Mutations in a minibinder against a Salisediminibacterium protein-tyrosine-phosphatase

The target was a protein-tyrosine-phosphatase from Salisediminibacterium.

Target sequence: MIEVMFVCLGNICRSPMAEAIMKHKLKEKGLENQVRVTSSGTGNWHIGKRPHEGTLEILDMHGIDHEGMTGSQVKSEDFRTFDYLIALDSSNEANLLRIRPDDAKAKIIRLLSFSKQFNDHDVPDPYFTGNFREVYEMIDEAVERFILEITE

Starting binder sequence: ESEEIKRLKKIRWILYLIGKSIEYKIYFLHEEIQKIEKEIEKLKKEGKGKKEIKKLKKKKRILEAKIKKKEKKAEKYIKVARKVNKRIEELQ

Predicted structure:
Amino acid sequence: MIEVMFVCLGNICRSPMAEAIMKHKLKEKGLENQVRVTSSGTGNWHIGKRPHEGTLEILDMHGIDHEGMTGSQVKSEDFRTFDYLIALDSSNEANLLRIRPDDAKAKIIRLLSFSKQFNDHDVPDPYFTGNFREVYEMIDEAVERFILEITE
Amino acid sequence: ESEEIKRLKKIRWILYLIGKSIEYKIYFLHEEIQKIEKEIEKLKKEGKGKKEIKKLKKKKRILEAKIKKKEKKAEKYIKVARKVNKRIEELQ
Repeated sequence: MIEVMFVCLGNICRSPMAEAIMKHKLKEKGLENQVRVTSSGTGNWHIGKRPHEGTLEILDMHGIDHEGMTGSQVKSEDFRTFDYLIALDSSNEANLLRIRPDDAKAKIIRLLSFSKQFNDHDVPDPYFTGNFREVYEMIDEAVERFILEITE
Repeated sequence: ESEEIKRLKKIRWILYLIGKSIEYKIYFLHEEIQKIEKEIEKLKKEGKGKKEIKKLKKKKRILEAKIKKKEKKAEKYIKVARKVNKRIEELQ
């Protein structure tokens, strides 16, 4: 079982979207029993909250399930139990590296590093831009390549 | 790409950086509050430090006020950034 956690700051826009997209693709590929996916945030002020309405809307437009998703905060244990902590941007990556415990096993990787088109970019925060469609397109492409990388 | 779109994209990037900077200041204030909460819990378990607990609670309230002020500031930048992004979409 490969354990994957998507991480952004608040866990209401980008990382829940990535989680939902990856779960959907894994189910379509018949890989849902090989890879476990969740998401979290480095901040604590959205714990227990549902994803942003813009994220839910874009997922609904693509027929992607999002039932039961609630925000959580990254814990020290997550660095020891997950295989991958996937950061949505360079700031998320730097923050994960700052709080990483000495005995961490997880690989900390920036999501768009898997993208052919956007490998030197960050996923923009749609809370600030209002553009959830752009974010969806970036995440969708990068997650597809990430699945291929980890499942062969 | 028109010069107007290039200028608007530069403005959008600057507003984005300012907004994210404020958001990270809020994040670090929350982190400081968590440390204060842990210290208060420790003192309560030891059954001492009533004066220290009062000082820590006051410090926590000051930090919470700083967060609220920064949230209002960030909201102003978010509103402007969203308007700029919508303008770019209209021109494309």

All structures and effects on binding reported here came from computation, not from experiment.

Mutant 1. Binder Glu23 was changed to Asp. In the first helix, the glutamate had packed against target Leu9 and Phe128, close to the like charge of target Asp125. Predicted affinity fell, and the starting design remained the running best. The mutant could not be placed reliably on the target. Aspartate probably kept the unfavorable charge while offering less carbon for packing.

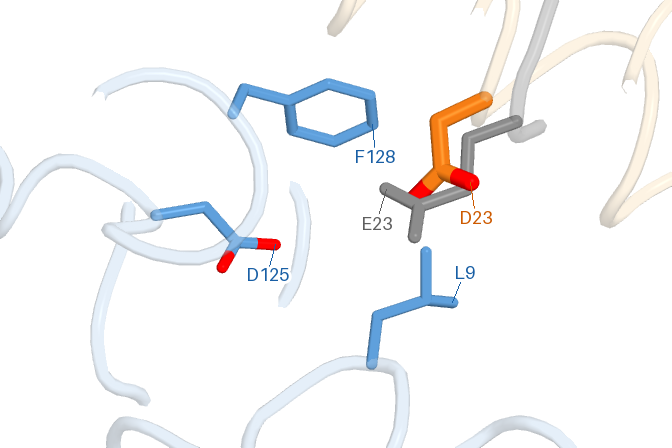
Binder Glu23 to Asp, with the old side chain in gray, the new one in orange, and target Leu9, Asp125 and Phe128 in blue. Here and below, any dashes link polar atoms that lie close in one sampled model; some don't hold up in repeat predictions, and the text doesn't count them.

Mutant 2. Gln34, further along the binder's first helix, was changed to Glu. Its amide had hydrogen-bonded to target Gln73. The ranking was essentially unchanged, and the mutation was not kept. Glu34 only grazed target Asn44 and Gln73, suggesting that the original hydrogen bond contributed little.

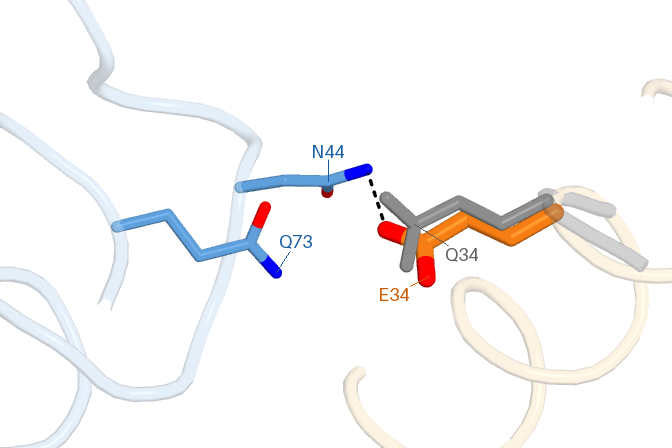
Binder Gln34 to Glu, with target Asn44 and Gln73.

Mutant 3. The mutation was binder Lys20 to Arg. The lysine had formed a salt bridge with target Asp125 and rested on target Phe128, near the positive charge of target Arg14. The mutant came out behind in the prediction and was set aside. Its binding pose was uncertain. In this arrangement, the bulkier guanidinium group may have been hard to fit beside the target's own arginine.

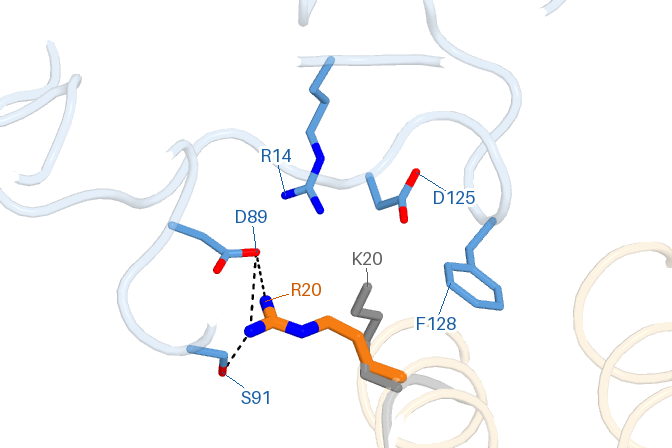
Binder Lys20 to Arg, with target Arg14, Asp89, Ser91, Asp125 and Phe128.

Mutant 4. Two binder mutations were combined, Glu31 to Arg and Gln34 to Ile. Glu31 had made a salt bridge with target Arg98, and Gln34 a hydrogen bond with target Gln73. The result was a large predicted loss, and neither was retained. No dependable pose emerged. Replacing an attractive charge pair with two facing arginines was a plausible cause, although this mutant alone could not separate the two changes.

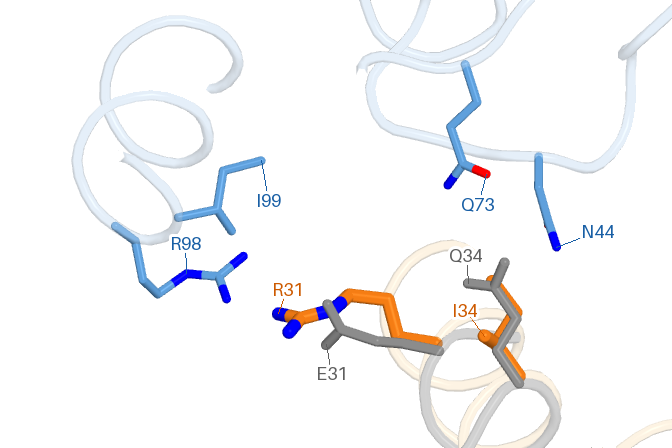
Binder Glu31 to Arg and Gln34 to Ile, with target Asn44, Gln73, Arg98 and Ile99.

Mutant 5. Binder Tyr27 was changed to Ser. This first-helix tyrosine had lain against target Leu9, Thr42, Gly43, Trp45 and Asn95, with hydrogen bonds to target Asn95 and Arg98. The mutant ranked lower and was dropped. The prediction no longer settled on a clear pose. Serine has a hydroxyl, but presumably could neither cover the surface the ring had covered nor reach the same polar partners.

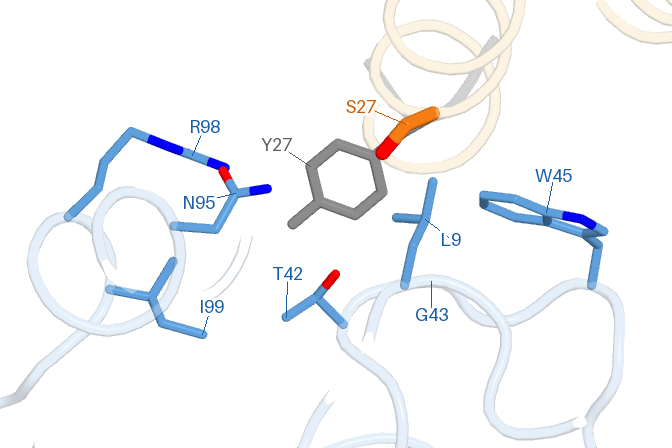
Binder Tyr27 to Ser, with target Leu9, Thr42, Gly43, Trp45, Asn95 and Arg98.

Mutant 6. Binder Glu31, the salt-bridge partner of target Arg98, was changed on its own to Ser. The predicted effect was negative, so the starting design stayed the running best. The docking arrangement was poorly defined. A short, neutral side chain cannot form a salt bridge, which suggested that losing the attraction was costly even without added repulsion.

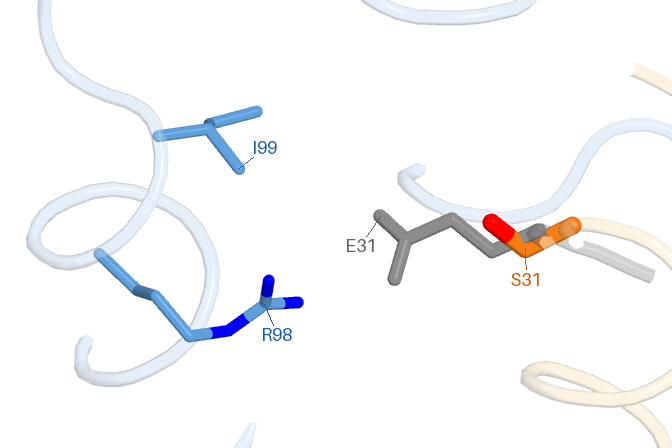
Binder Glu31 to Ser, with target Arg98 and Ile99.

Mutant 7. The mutation was binder Glu31 to Asn, again at the residue paired with target Arg98. Predicted affinity dropped, and the glutamate was retained. Asn31 made no lasting contact with the target. Together with the serine and arginine results, this implied that polarity was not enough here, and that the charge and reach of glutamate mattered.

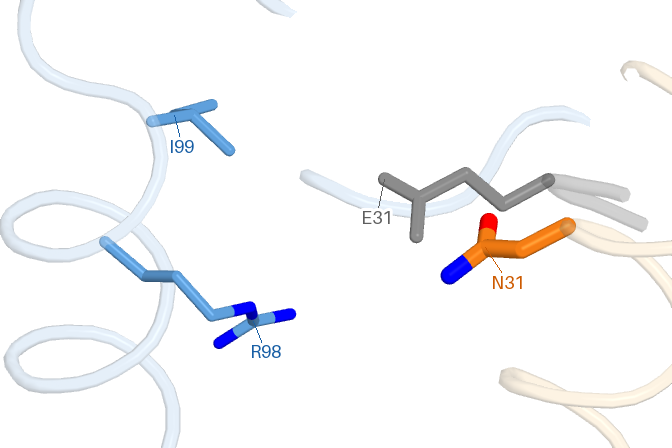
Binder Glu31 to Asn, with target Arg98 and Ile99.

Mutant 8. Binder Glu23 to Ile was paired with Ile78 to Met in the second helix. Glu23 had touched target Leu9 and Phe128 near the negative Asp125, while Ile78 had packed on target Tyr127 and Phe128. Predicted affinity rose, and this mutant became the running best. Ile23 only brushed target Leu9, and Met78 packed on the same aromatic rings as its predecessor. Binder Arg12 gained a salt bridge with target Glu134. Binder Lys20 left target Arg14, Asp125 and Phe128 for a salt bridge with Asp89 and a hydrogen bond with Ser91. Relief of like-charge contacts may have helped, but the gain could not be assigned to either mutation alone.

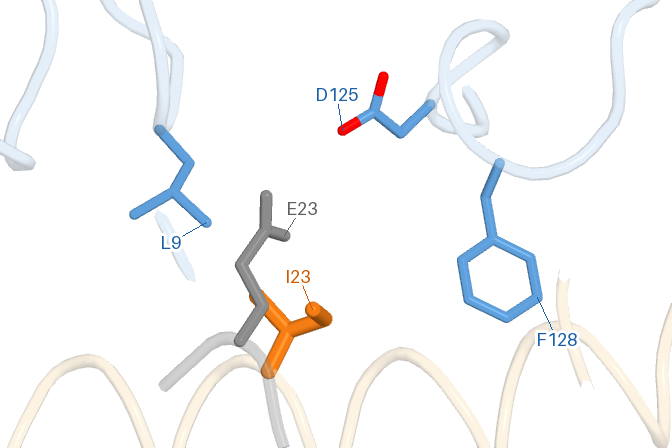
Binder Glu23 to Ile, with target Leu9, Asp125 and Phe128.

Mutant 9. Binder Tyr16 was changed to Trp. From the first helix, the tyrosine had packed on a target stretch comprising Pro124, Asp125, Phe128 and Thr129, and hydrogen-bonded to the Asp125 backbone. The mutant came out ahead in the prediction and was carried forward. Trp16 lost the hydrogen bond but kept the packing and extended it to target Asp122, so the broader ring probably covered this loop better. Binder Lys20 traded its salt bridge from target Asp89 to Asp122 and packed on Ser91. Binder Tyr24 gained a hydrogen bond to the target Asn92 backbone, while binder Tyr27 lost its bond to target Arg98.

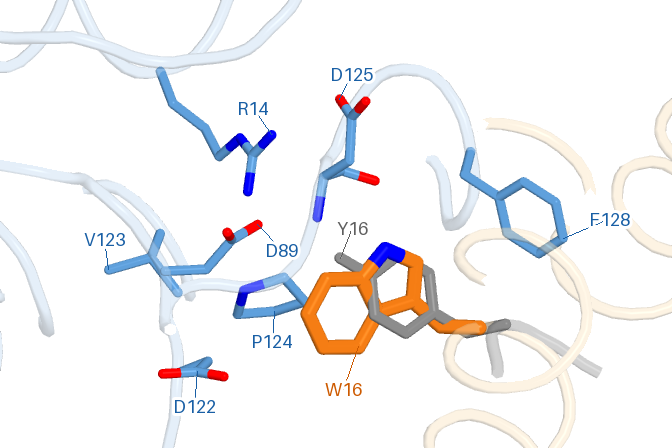
Binder Tyr16 to Trp, with target Asp122, Val123, Pro124, Asp125 and Phe128.

Mutant 10. Binder Ile23, in light contact with target Leu9 and Phe128, was changed to Phe. Predicted affinity held about level, and mutant 9 remained the running best. Phe23 packed on target Tyr127 and Phe128, and binder Tyr27 recovered its hydrogen bond to target Arg98. The contacts did not explain why these additions brought no benefit.

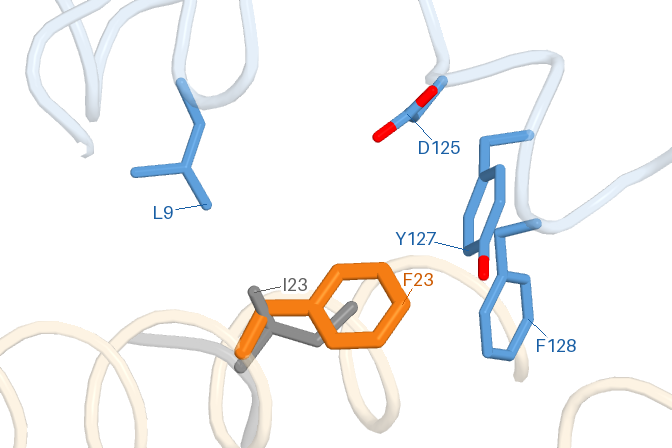
Binder Ile23 to Phe, with target Leu9, Asp125, Tyr127 and Phe128.

Mutant 11. The binder's second helix received Tyr77 to Glu and Arg82 to His. Tyr77 had packed on target Phe128, and Arg82 had hydrogen-bonded to the backbone of target Tyr127. The pair ranked lower and was discarded. Glu77 still lay against Phe128. His82 bonded to the target backbone at Tyr127 and Phe128 and packed on Thr129, while binder Asn85 gained a bond to the target Gly130 backbone. These contacts gave no obvious reason for the loss. A carboxylate may have suited Phe128 less well than a ring did, but either mutation could have been responsible.

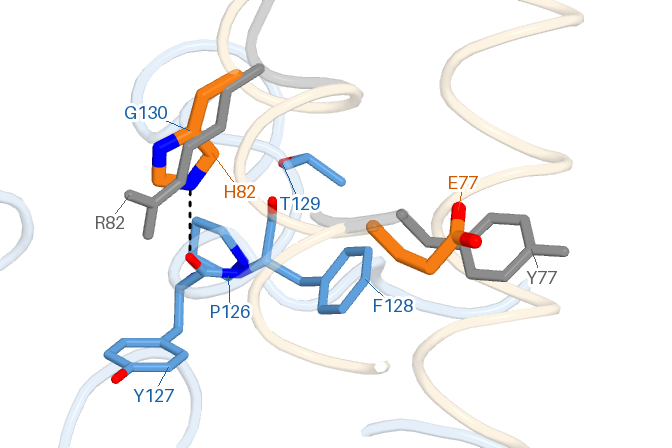
Binder Tyr77 to Glu and Arg82 to His, with target Tyr127, Phe128, Thr129 and Gly130.

Mutant 12. Binder Lys20 to Arg was tried in the current running best. Here the lysine had packed on and hydrogen-bonded to target Ser91, and formed a salt bridge with target Asp122. There was a predicted gain, and the mutant became the running best. Arg20 kept those contacts and added a salt bridge with target Asp89, its broad guanidinium apparently spanning both carboxylates. The contrast with mutant 3 probably reflected the surroundings, since the intervening mutations had moved position 20 away from target Arg14.

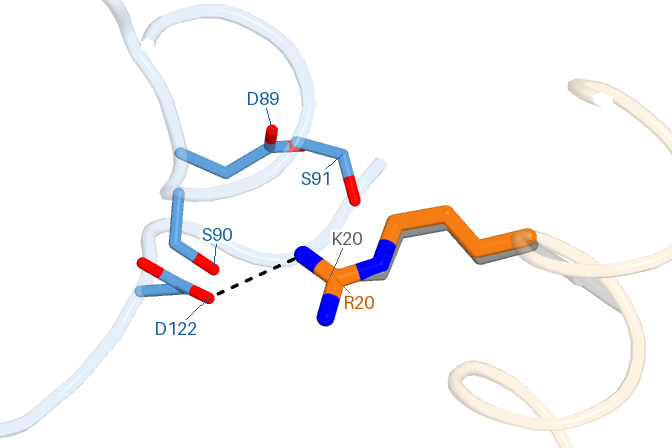
Binder Lys20 to Arg, with target Asp89, Ser90, Ser91 and Asp122.

Mutant 13. Binder Asn85, near the end of the second helix, was changed to His. It had packed on target Thr129 and Asn131 and hydrogen-bonded to the latter. Predicted affinity fell sharply, and the mutation was not kept. No trustworthy pose was found. The larger imidazole may have crowded a site where the compact amide could both pack and bond.

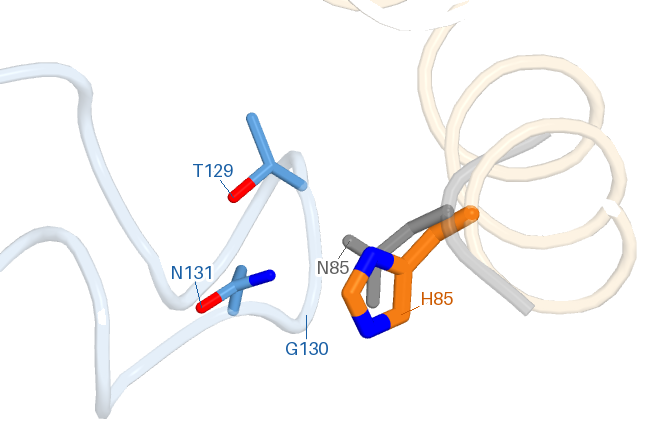
Binder Asn85 to His, overlaid on the earlier design's pose, with target Thr129, Gly130 and Asn131.

Mutant 14. The mutation was binder Arg82 to Met. The arginine had hydrogen-bonded to the backbone of target Tyr127. This mutant ranked far lower, leaving mutant 12 as the running best. Met82 made only glancing contact with target Phe128, Thr129 and Gly130, and binder Ala81 lost its packing on Phe128. Methionine cannot donate a side-chain hydrogen bond, so the second helix probably lost an anchor that both arginine and histidine had supplied.

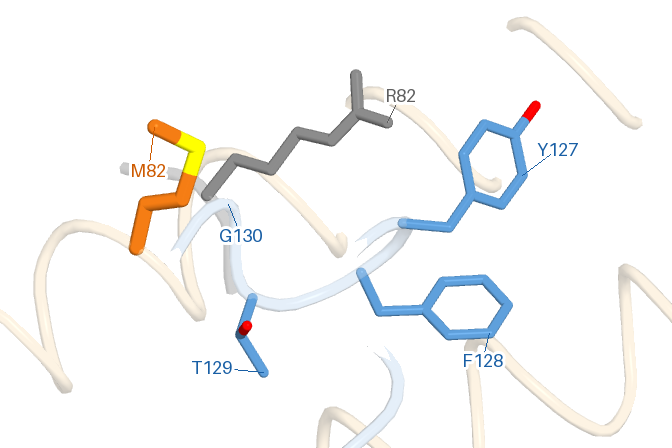
Binder Arg82 to Met, with target Tyr127, Phe128, Thr129 and Gly130.

Mutant 15. Binder Gln34, by now only skimming target Asn44, was changed to Ile. The predicted effect was neutral, and the mutation was not carried forward. Ile34 touched Asn44 just as lightly, consistent with a tolerant position at the edge of the interface. Although the background differed, this pointed to Glu31 to Arg as the likelier cause of the loss in mutant 4.

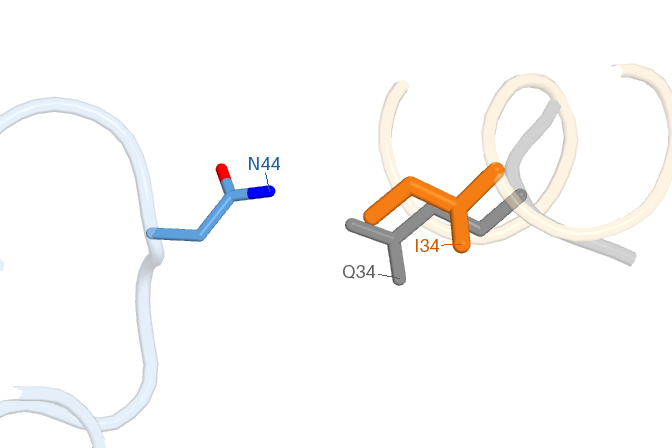
Binder Gln34 to Ile, with target Asn44.

Mutant 12 was the best design overall. It carried Tyr16 to Trp, Lys20 to Arg, Glu23 to Ile and Ile78 to Met, ranked far higher than the start, and had a confidently predicted interface.

Final binder sequence: ESEEIKRLKKIRWILWLIGRSIIYKIYFLHEEIQKIEKEIEKLKKEGKGKKEIKKLKKKKRILEAKIKKKEKKAEKYMKVARKVNKRIEELQ

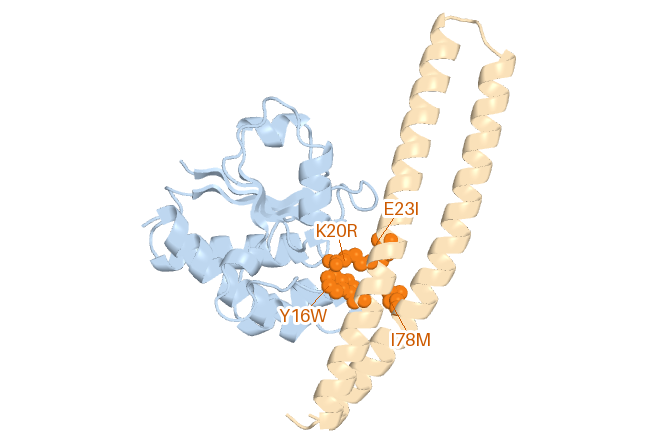
The final complex, with the target in pale blue, the binder in pale orange and the side chains that differ from the start as orange spheres.

Against this target, the predictions favored large aromatics on the binder's first helix: Trp16 over the target stretch from Asp122 to Phe128, and Tyr27 against target Leu9, Trp45 and Asn95. Binder Trp13, Tyr24, Phe28 and His30 added packing, though none was varied. Complementary charges accompanied these rings, with binder Glu31 facing target Arg98, binder Arg12 facing target Glu134, and binder Arg20 between target Asp89 and Asp122. On the second helix, the favored arrangement had nonpolar Met78 on target Tyr127 and Phe128, a hydrogen-bond donor at Arg82 for the Tyr127 backbone, and the small amide of Asn85 beside target Asn131. Binder position 23 accepted either Ile or Phe, and position 34 was indifferent to the changes tried.

The predictions argued against an acid at binder position 23, a small residue at 27, a neutral or positive residue at 31, a nonpolar one at 82 and a bulkier one at 85. Arginine at position 20 was favored only once that position faced the target's Asp89 and Asp122 and lay clear of its Arg14.